Engineer: The target is a bacterial phosphoribosyltransferase: MRYYDYDSFKADTLTLVAQIRAYNPDALLPIARGGLTLSHAIAHALDIRAVLPINAILYEKEQKGDSCDVFNVPDLKGYERILILDDIVDSGETLKRVQECLFSRYSNKRFKTASLFYKRTAAILPEFSVHEATQWIDFFWERDFLTK

The starting minibinder is: NRERAEARYQRRLRRAVRYFVRLNLRAGSEEELDRIEAQFYRFQRKEARRSGLSVDQVFRQLVEAAEAEREAREAAQQ

Folding the sequences together gives this model.
Amino acid sequence: MRYYDYDSFKADTLTLVAQIRAYNPDALLPIARGGLTLSHAIAHALDIRAVLPINAILYEKEQKGDSCDVFNVPDLKGYERILILDDIVDSGETLKRVQECLFSRYSNKRFKTASLFYKRTAAILPEFSVHEATQWIDFFWERDFLTK
Amino acid sequence: NRERAEARYQRRLRRAVRYFVRLNLRAGSEEELDRIEAQFYRFQRKEARRSGLSVDQVFRQLVEAAEAEREAREAAQQ
């Protein structure tokens, strides 16, 4: 298990911003909760005011990974280049389902994806990322607030 | 031949993208967006069966077709 501290997050976020800048997103769409901390930091780094969270819940079933509820889909009217954000792309099923929903609902808009970490075995990979995860990551924003 | 079948498949995807983009642009309510989304999922499943592909493969190629249509539209406006 690897603890992921603020200093690592700061350095990695700046690395990710450098990759994202050419895409020039006009809205950030964090997948809550994992994408929220990253999206807040990127919003300041790129001076983007539109931070539009979406919820996704992955339900484990014997029929592999096709049970993911996407809800609180934001109104994307007026935005053209959306950046979908998560902290890590593990199986890729959540990201895949979110992409499918957003594209099928808003086929006229561009969507790209970013995360701090990805697993090479994920069903889909983010367009922008920093590290391959080879072990479980304890993000400081999760670990530091546990009271028990 | 397989090249012609592939070309016909790609044309179906481009046509679908143009159709669904136009529906999205005209949609004025959440109910309309819900219907468009459902209709697009049905298209993807039907096309997967027709082409012998997975729904995921069809989806990804639709995304690629949508980007190509956007680029063509932007080039035509230059």

Where do they meet?

Analyst: The binder's three helices cover a target helix bearing E100, F103, S104 and R105, and the stretch from Y106 to R110. The binder has 78 residues, so higher numbers always mean the target. All structures and binding effects here are predictions, not measurements, and may be mistaken. Each mutant is compared with the template, the best design so far.

Engineer: Take N to D at position 24, I to H at 36, F to D at 59 and E to D at 67. N24 hydrogen-bonds to R105 and S107, I36 grazes S104, F59 rests against Q99, E100 and F103, and E67 pairs with R110. How does binding look?

Analyst: Poor; predicted binding deteriorates sharply, with no reliable pose. Aspartate near E100 and F103 may be costly, but the replacements can't be separated.

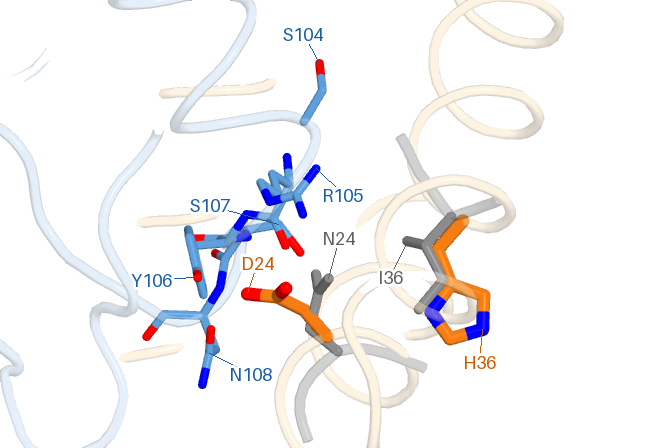
Binder N to D at 24 and I to H at 36, overlaid on the template's pose, with old side chains gray, new ones orange and target S104 through N108 blue. Dashes in these pictures mark polar contacts in a single prediction; only those that persist from model to model count as bonds in the text.

Engineer: Consider F to L at position 20, Y to F at 41, D to Q at 56 and V to Q at 63. F20 grazes S107, Y41 hydrogen-bonds to R97 and C101, D56 pairs with K96 near E100, and V63 touches F103. Does this mutant bind less well?

Analyst: No, it's predicted to bind better, and becomes the template. L20 nestles against F103, S104 and S107, F41 meets E100 without the hydrogen bonds, Q56 touches K96 and I124, and Q63 stays on F103. Closer packing and less repulsion from E100 may both contribute.

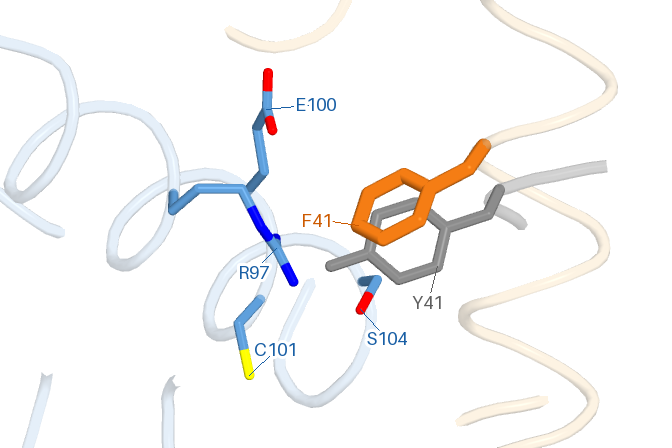
Y to F at 41, near target R97, E100, C101 and S104.

Engineer: E30 forms a salt bridge with R105. Does E to Y at position 30 improve binding, or is it a liability?

Analyst: It's a major predicted liability. Tyrosine scarcely reaches R105, and the lost charge attraction probably matters.

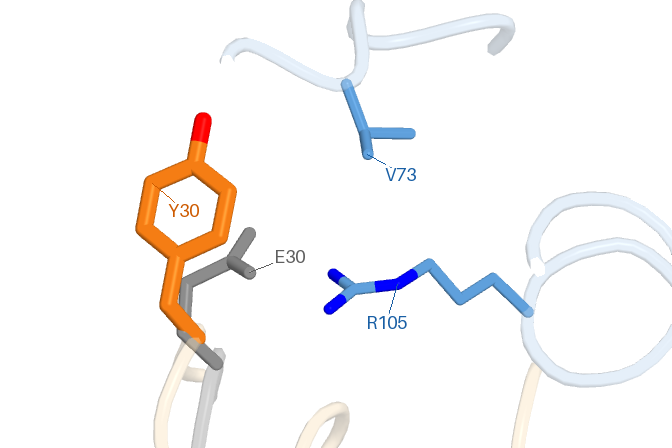
E to Y at 30, near target V73 and R105.

Engineer: Should I worry about E to T at position 37, F to Q at 59, Q to E at 63 and R to Y at 73? E37 pairs with R105, F59 and Q63 touch F103, and binder R73 brushes N108.

Analyst: Yes, binding is predicted to worsen greatly, and no dependable pose emerges. Removing both a salt bridge and an aromatic partner for F103 could explain it.

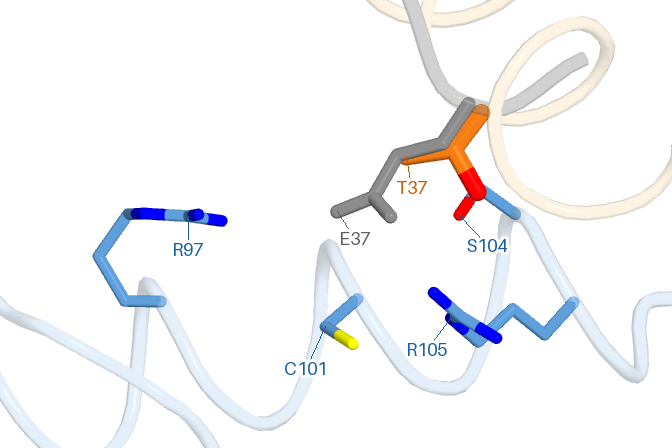
E to T at 37, overlaid on the template's pose near target C101, S104 and R105.

Engineer: Q56 lies against K96 and I124. Predict the consequence of Q to Y at position 56.

Analyst: Probably weaker engagement. Tyrosine touches the same residues, so the contacts don't explain it.

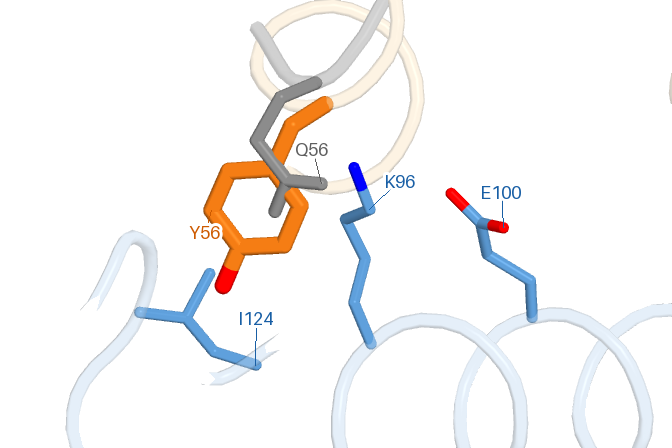
Q to Y at 56, near target K96, E100 and I124.

Engineer: How about N to E at position 24, E to W at 30, and E to D at both 37 and 67? N24 hydrogen-bonds to S104 and S107, E30 and E37 pair with R105, and E67 with R110.

Analyst: Very poor; modelled binding falls steeply, leaving the pose uncertain. Aspartate keeps the charge but may lack the reach, though any of these replacements could be responsible.

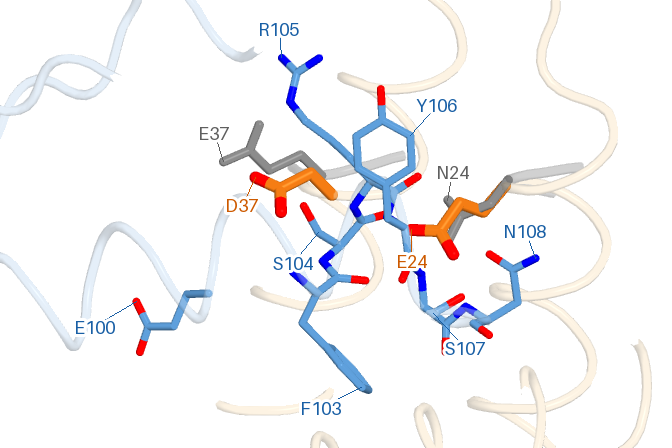
E to D at 37 and N to E at 24, overlaid on the template's pose near target S104, R105 and S107.

Engineer: R45, on the second helix, has no lasting target contact. Does R to Y at position 45 bind less well than the template?

Analyst: Yes, less well by prediction. Tyrosine makes no lasting contact either, so the interface offers no reason.

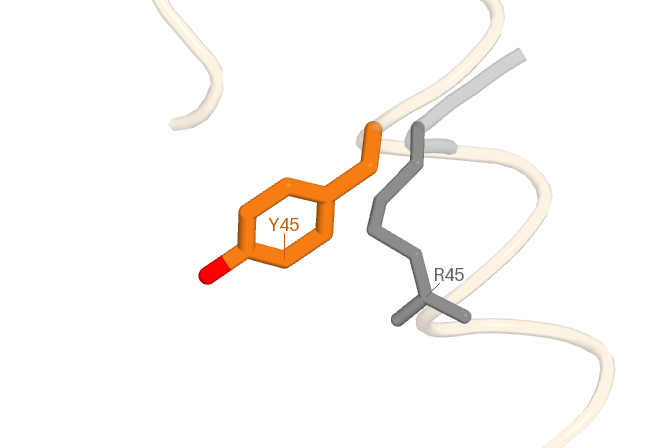
R to Y at 45, with no target residue close enough to draw.

Engineer: E32, on that helix, also lacks a steady target contact. Is E to A at position 32 an improvement or a liability?

Analyst: It improves predicted binding, and this mutant becomes the template. A32 stays off the target, while Q56 gains a hydrogen bond to the A123 backbone. Alanine may stabilize the helix, an indirect effect.

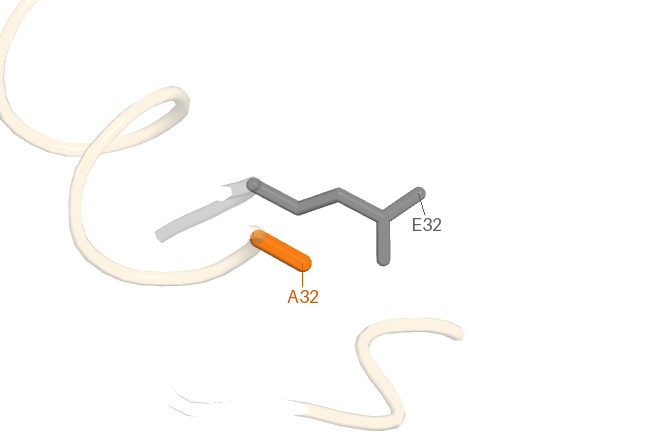
E to A at 32, with no target residue nearby.

Engineer: On this template, might R to Y at position 45 wreck binding? R45 still has no regular target partner.

Analyst: Yes, binding is predicted to be far worse. Y45 finds no partner either; arginine may support the binder's own fold.

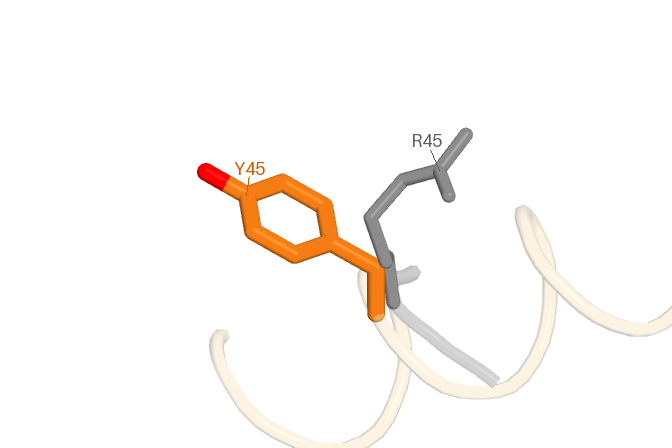
R to Y at 45, with no target residue in view.

Engineer: V55, on the third helix, makes no persistent target contact. What follows from V to L at position 55?

Analyst: Probably weaker engagement. Leucine also stays off the interface, leaving the cause unclear.

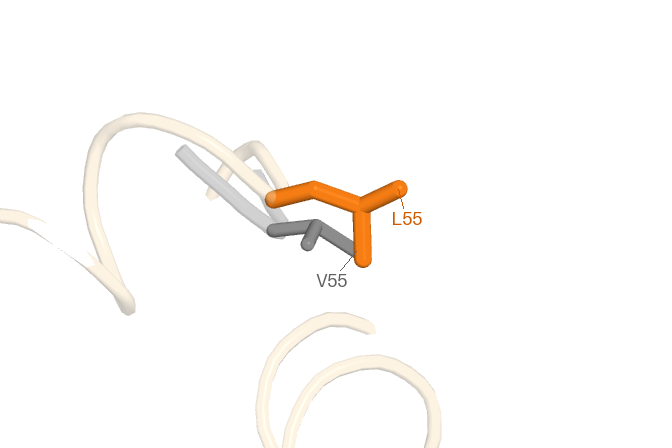
V to L at 55, with no target residue nearby.

Engineer: Take L to T at position 20, F to L at 59, L to V at 62 and R to E at 70. L20, F59 and L62 surround F103, and R70 hydrogen-bonds to the S107 and K109 backbone. How does that look?

Analyst: Poor; computed binding deteriorates badly, without a trustworthy pose. Smaller side chains may loosen the pocket around F103, and glutamate cannot donate arginine's hydrogen bonds.

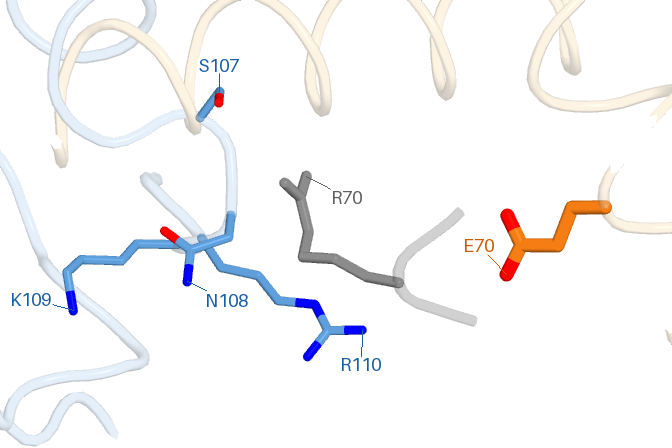
R to E at 70, overlaid on the template's pose near target S107 through R110.

Engineer: Consider L to P at position 20, L to Y at 33, E to Q at 67 and R to V at 70. L20 touches F103, S104 and S107, L33 touches R105, E67 pairs with R110, and R70 holds the loop backbone. Is binding weaker?

Analyst: Yes, it's expected to be much weaker. P20 only brushes S107, Y33 stays on R105, Q67 hydrogen-bonds to K109 and R110, and V70 meets N108. Binder V21 and N24 lose hydrogen bonds, although I36 gains contact with S104. Proline may distort the first helix, but its effect isn't isolated.

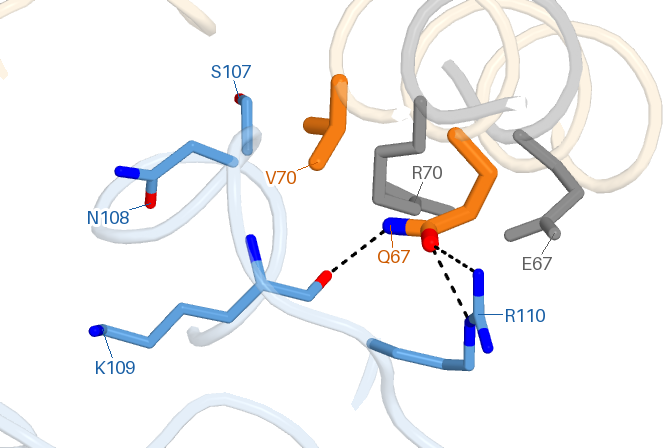
R to V at 70 and E to Q at 67, near target S107 through R110.

Engineer: R60 has no stable target contact in the template. Does R to Y at position 60 help or hurt?

Analyst: It hurts predicted binding. Tyrosine reaches I124, but Q56 loses its hydrogen bond to A123, possibly an unfavorable trade.

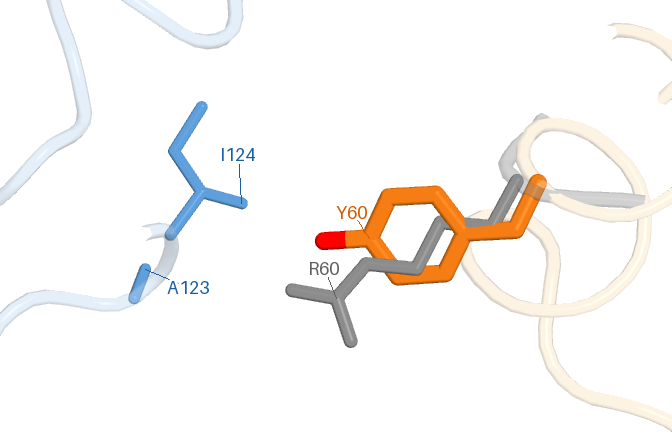
R to Y at 60, near target A123 and I124.

Engineer: D34 forms a salt bridge with R105. Should D to L at position 34 worry me?

Analyst: Yes, binding is predicted to worsen severely. Leucine hardly meets R105, and binder V21 and N24 lose their hydrogen bonds to S107. The salt bridge may help seat the neighboring contacts.

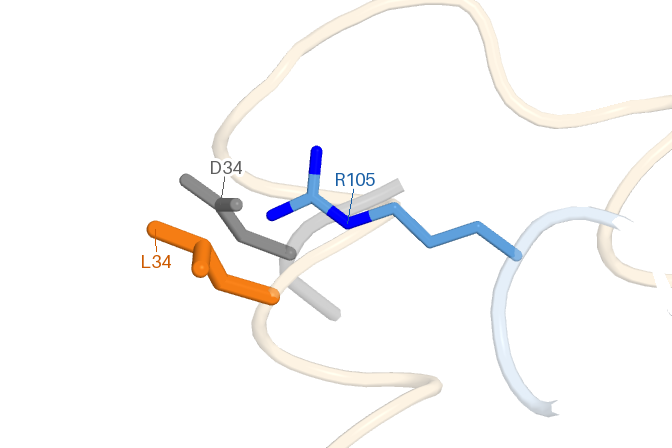
D to L at 34, near target R105.

Engineer: A66 sits against F103. Predict the effect of A to G at position 66.

Analyst: Probably weaker engagement. Both G66 and Q63 lose touch with F103. Alanine's methyl group likely fills a small space there, and glycine also favors helices less.

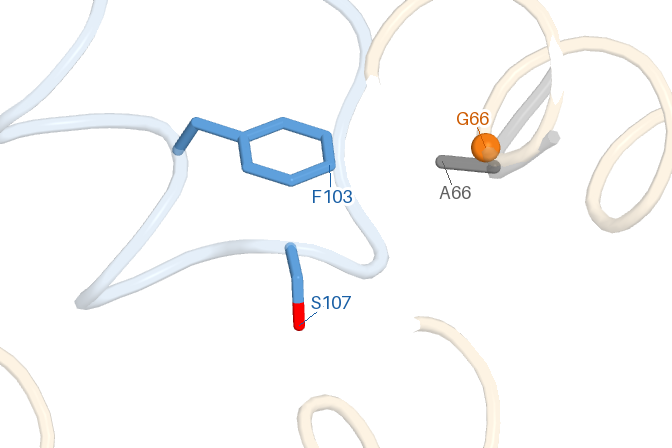
A to G at 66, near target F103 and S107.

Engineer: L33 leans on R105. How does L to I at position 33 look?

Analyst: Poor; predicted binding drops sharply. Isoleucine still touches R105, but N24 loses its hydrogen bond to that residue's backbone, and E37 leaves C101. Branching nearer the backbone may disturb the fit.

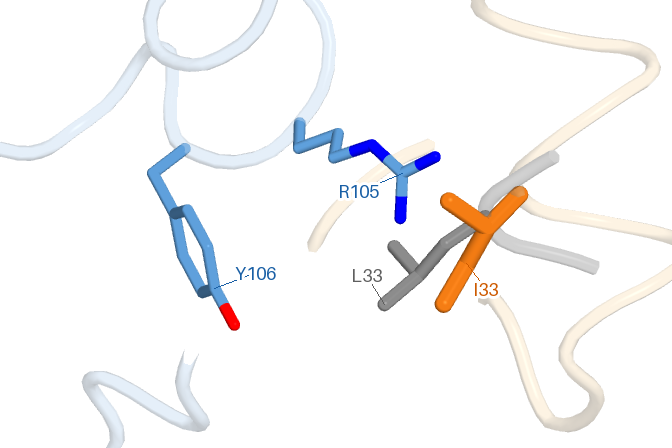
L to I at 33, near target R105 and Y106.

Engineer: F41 lies against R97 and E100. Does F to D at position 41 bind less well?

Analyst: Yes, far less well as modelled. Aspartate keeps no steady contact, probably because it lacks the ring's surface and is repelled by E100.

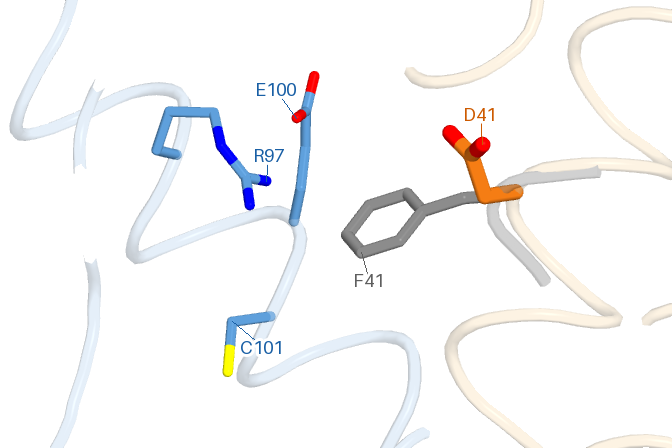
F to D at 41, near target R97, E100 and C101.

Engineer: Is A to D at position 66, where alanine touches F103, an improvement or a liability?

Analyst: A severe predicted liability, with no convincing pose. Burying a larger, charged group against that ring is probably costly.

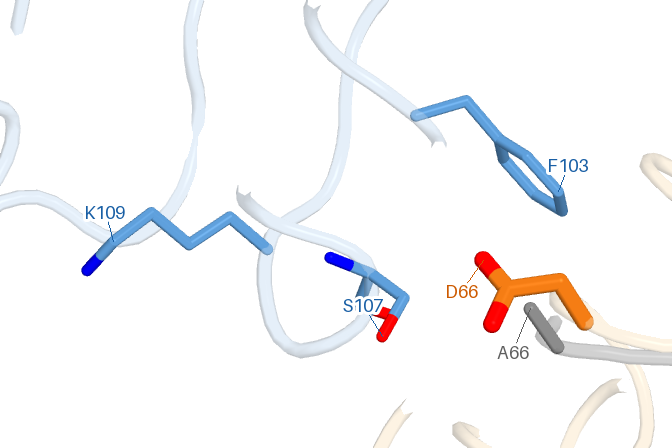
A to D at 66, near target F103, S107 and K109.

Engineer: Which design comes out best?

Analyst: The one carrying L20, A32, F41, Q56 and Q63, predicted to bind far better than the start, with a confidently modelled interface: NRERAEARYQRRLRRAVRYLVRLNLRAGSEEALDRIEAQFFRFQRKEARRSGLSVQQVFRQLQEAAEAEREAREAAQQ

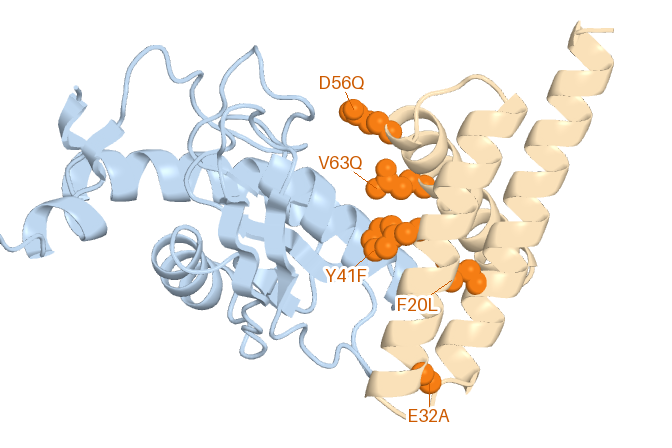
The whole final complex, target pale blue and binder pale orange, with side chains that differ from the start as orange spheres.

Engineer: What does this target want from a binder?

Analyst: The predictions favor a mostly hydrophobic pocket around target F103, built from binder L20, F40, F59, L62, Q63 and a small A66. They favor acids at 30, 34 and 37 around target R105, leucine at 33, phenylalanine at 41 and glutamine at 56. Binder V21, N24 and R70 hydrogen-bond to the S107 loop, while E67 and E74 pair with R110. Single replacements support the choices at 30, 33, 34, 41, 56 and 66; the rest lean on contacts or combined replacements.

Away from the interface, the predictions favor alanine at 32 and keeping R45, V55 and R60. They disfavor removing acids beside R105, aspartate at 41 or 66, glycine at 66, tyrosine at 56, and even isoleucine for leucine at 33.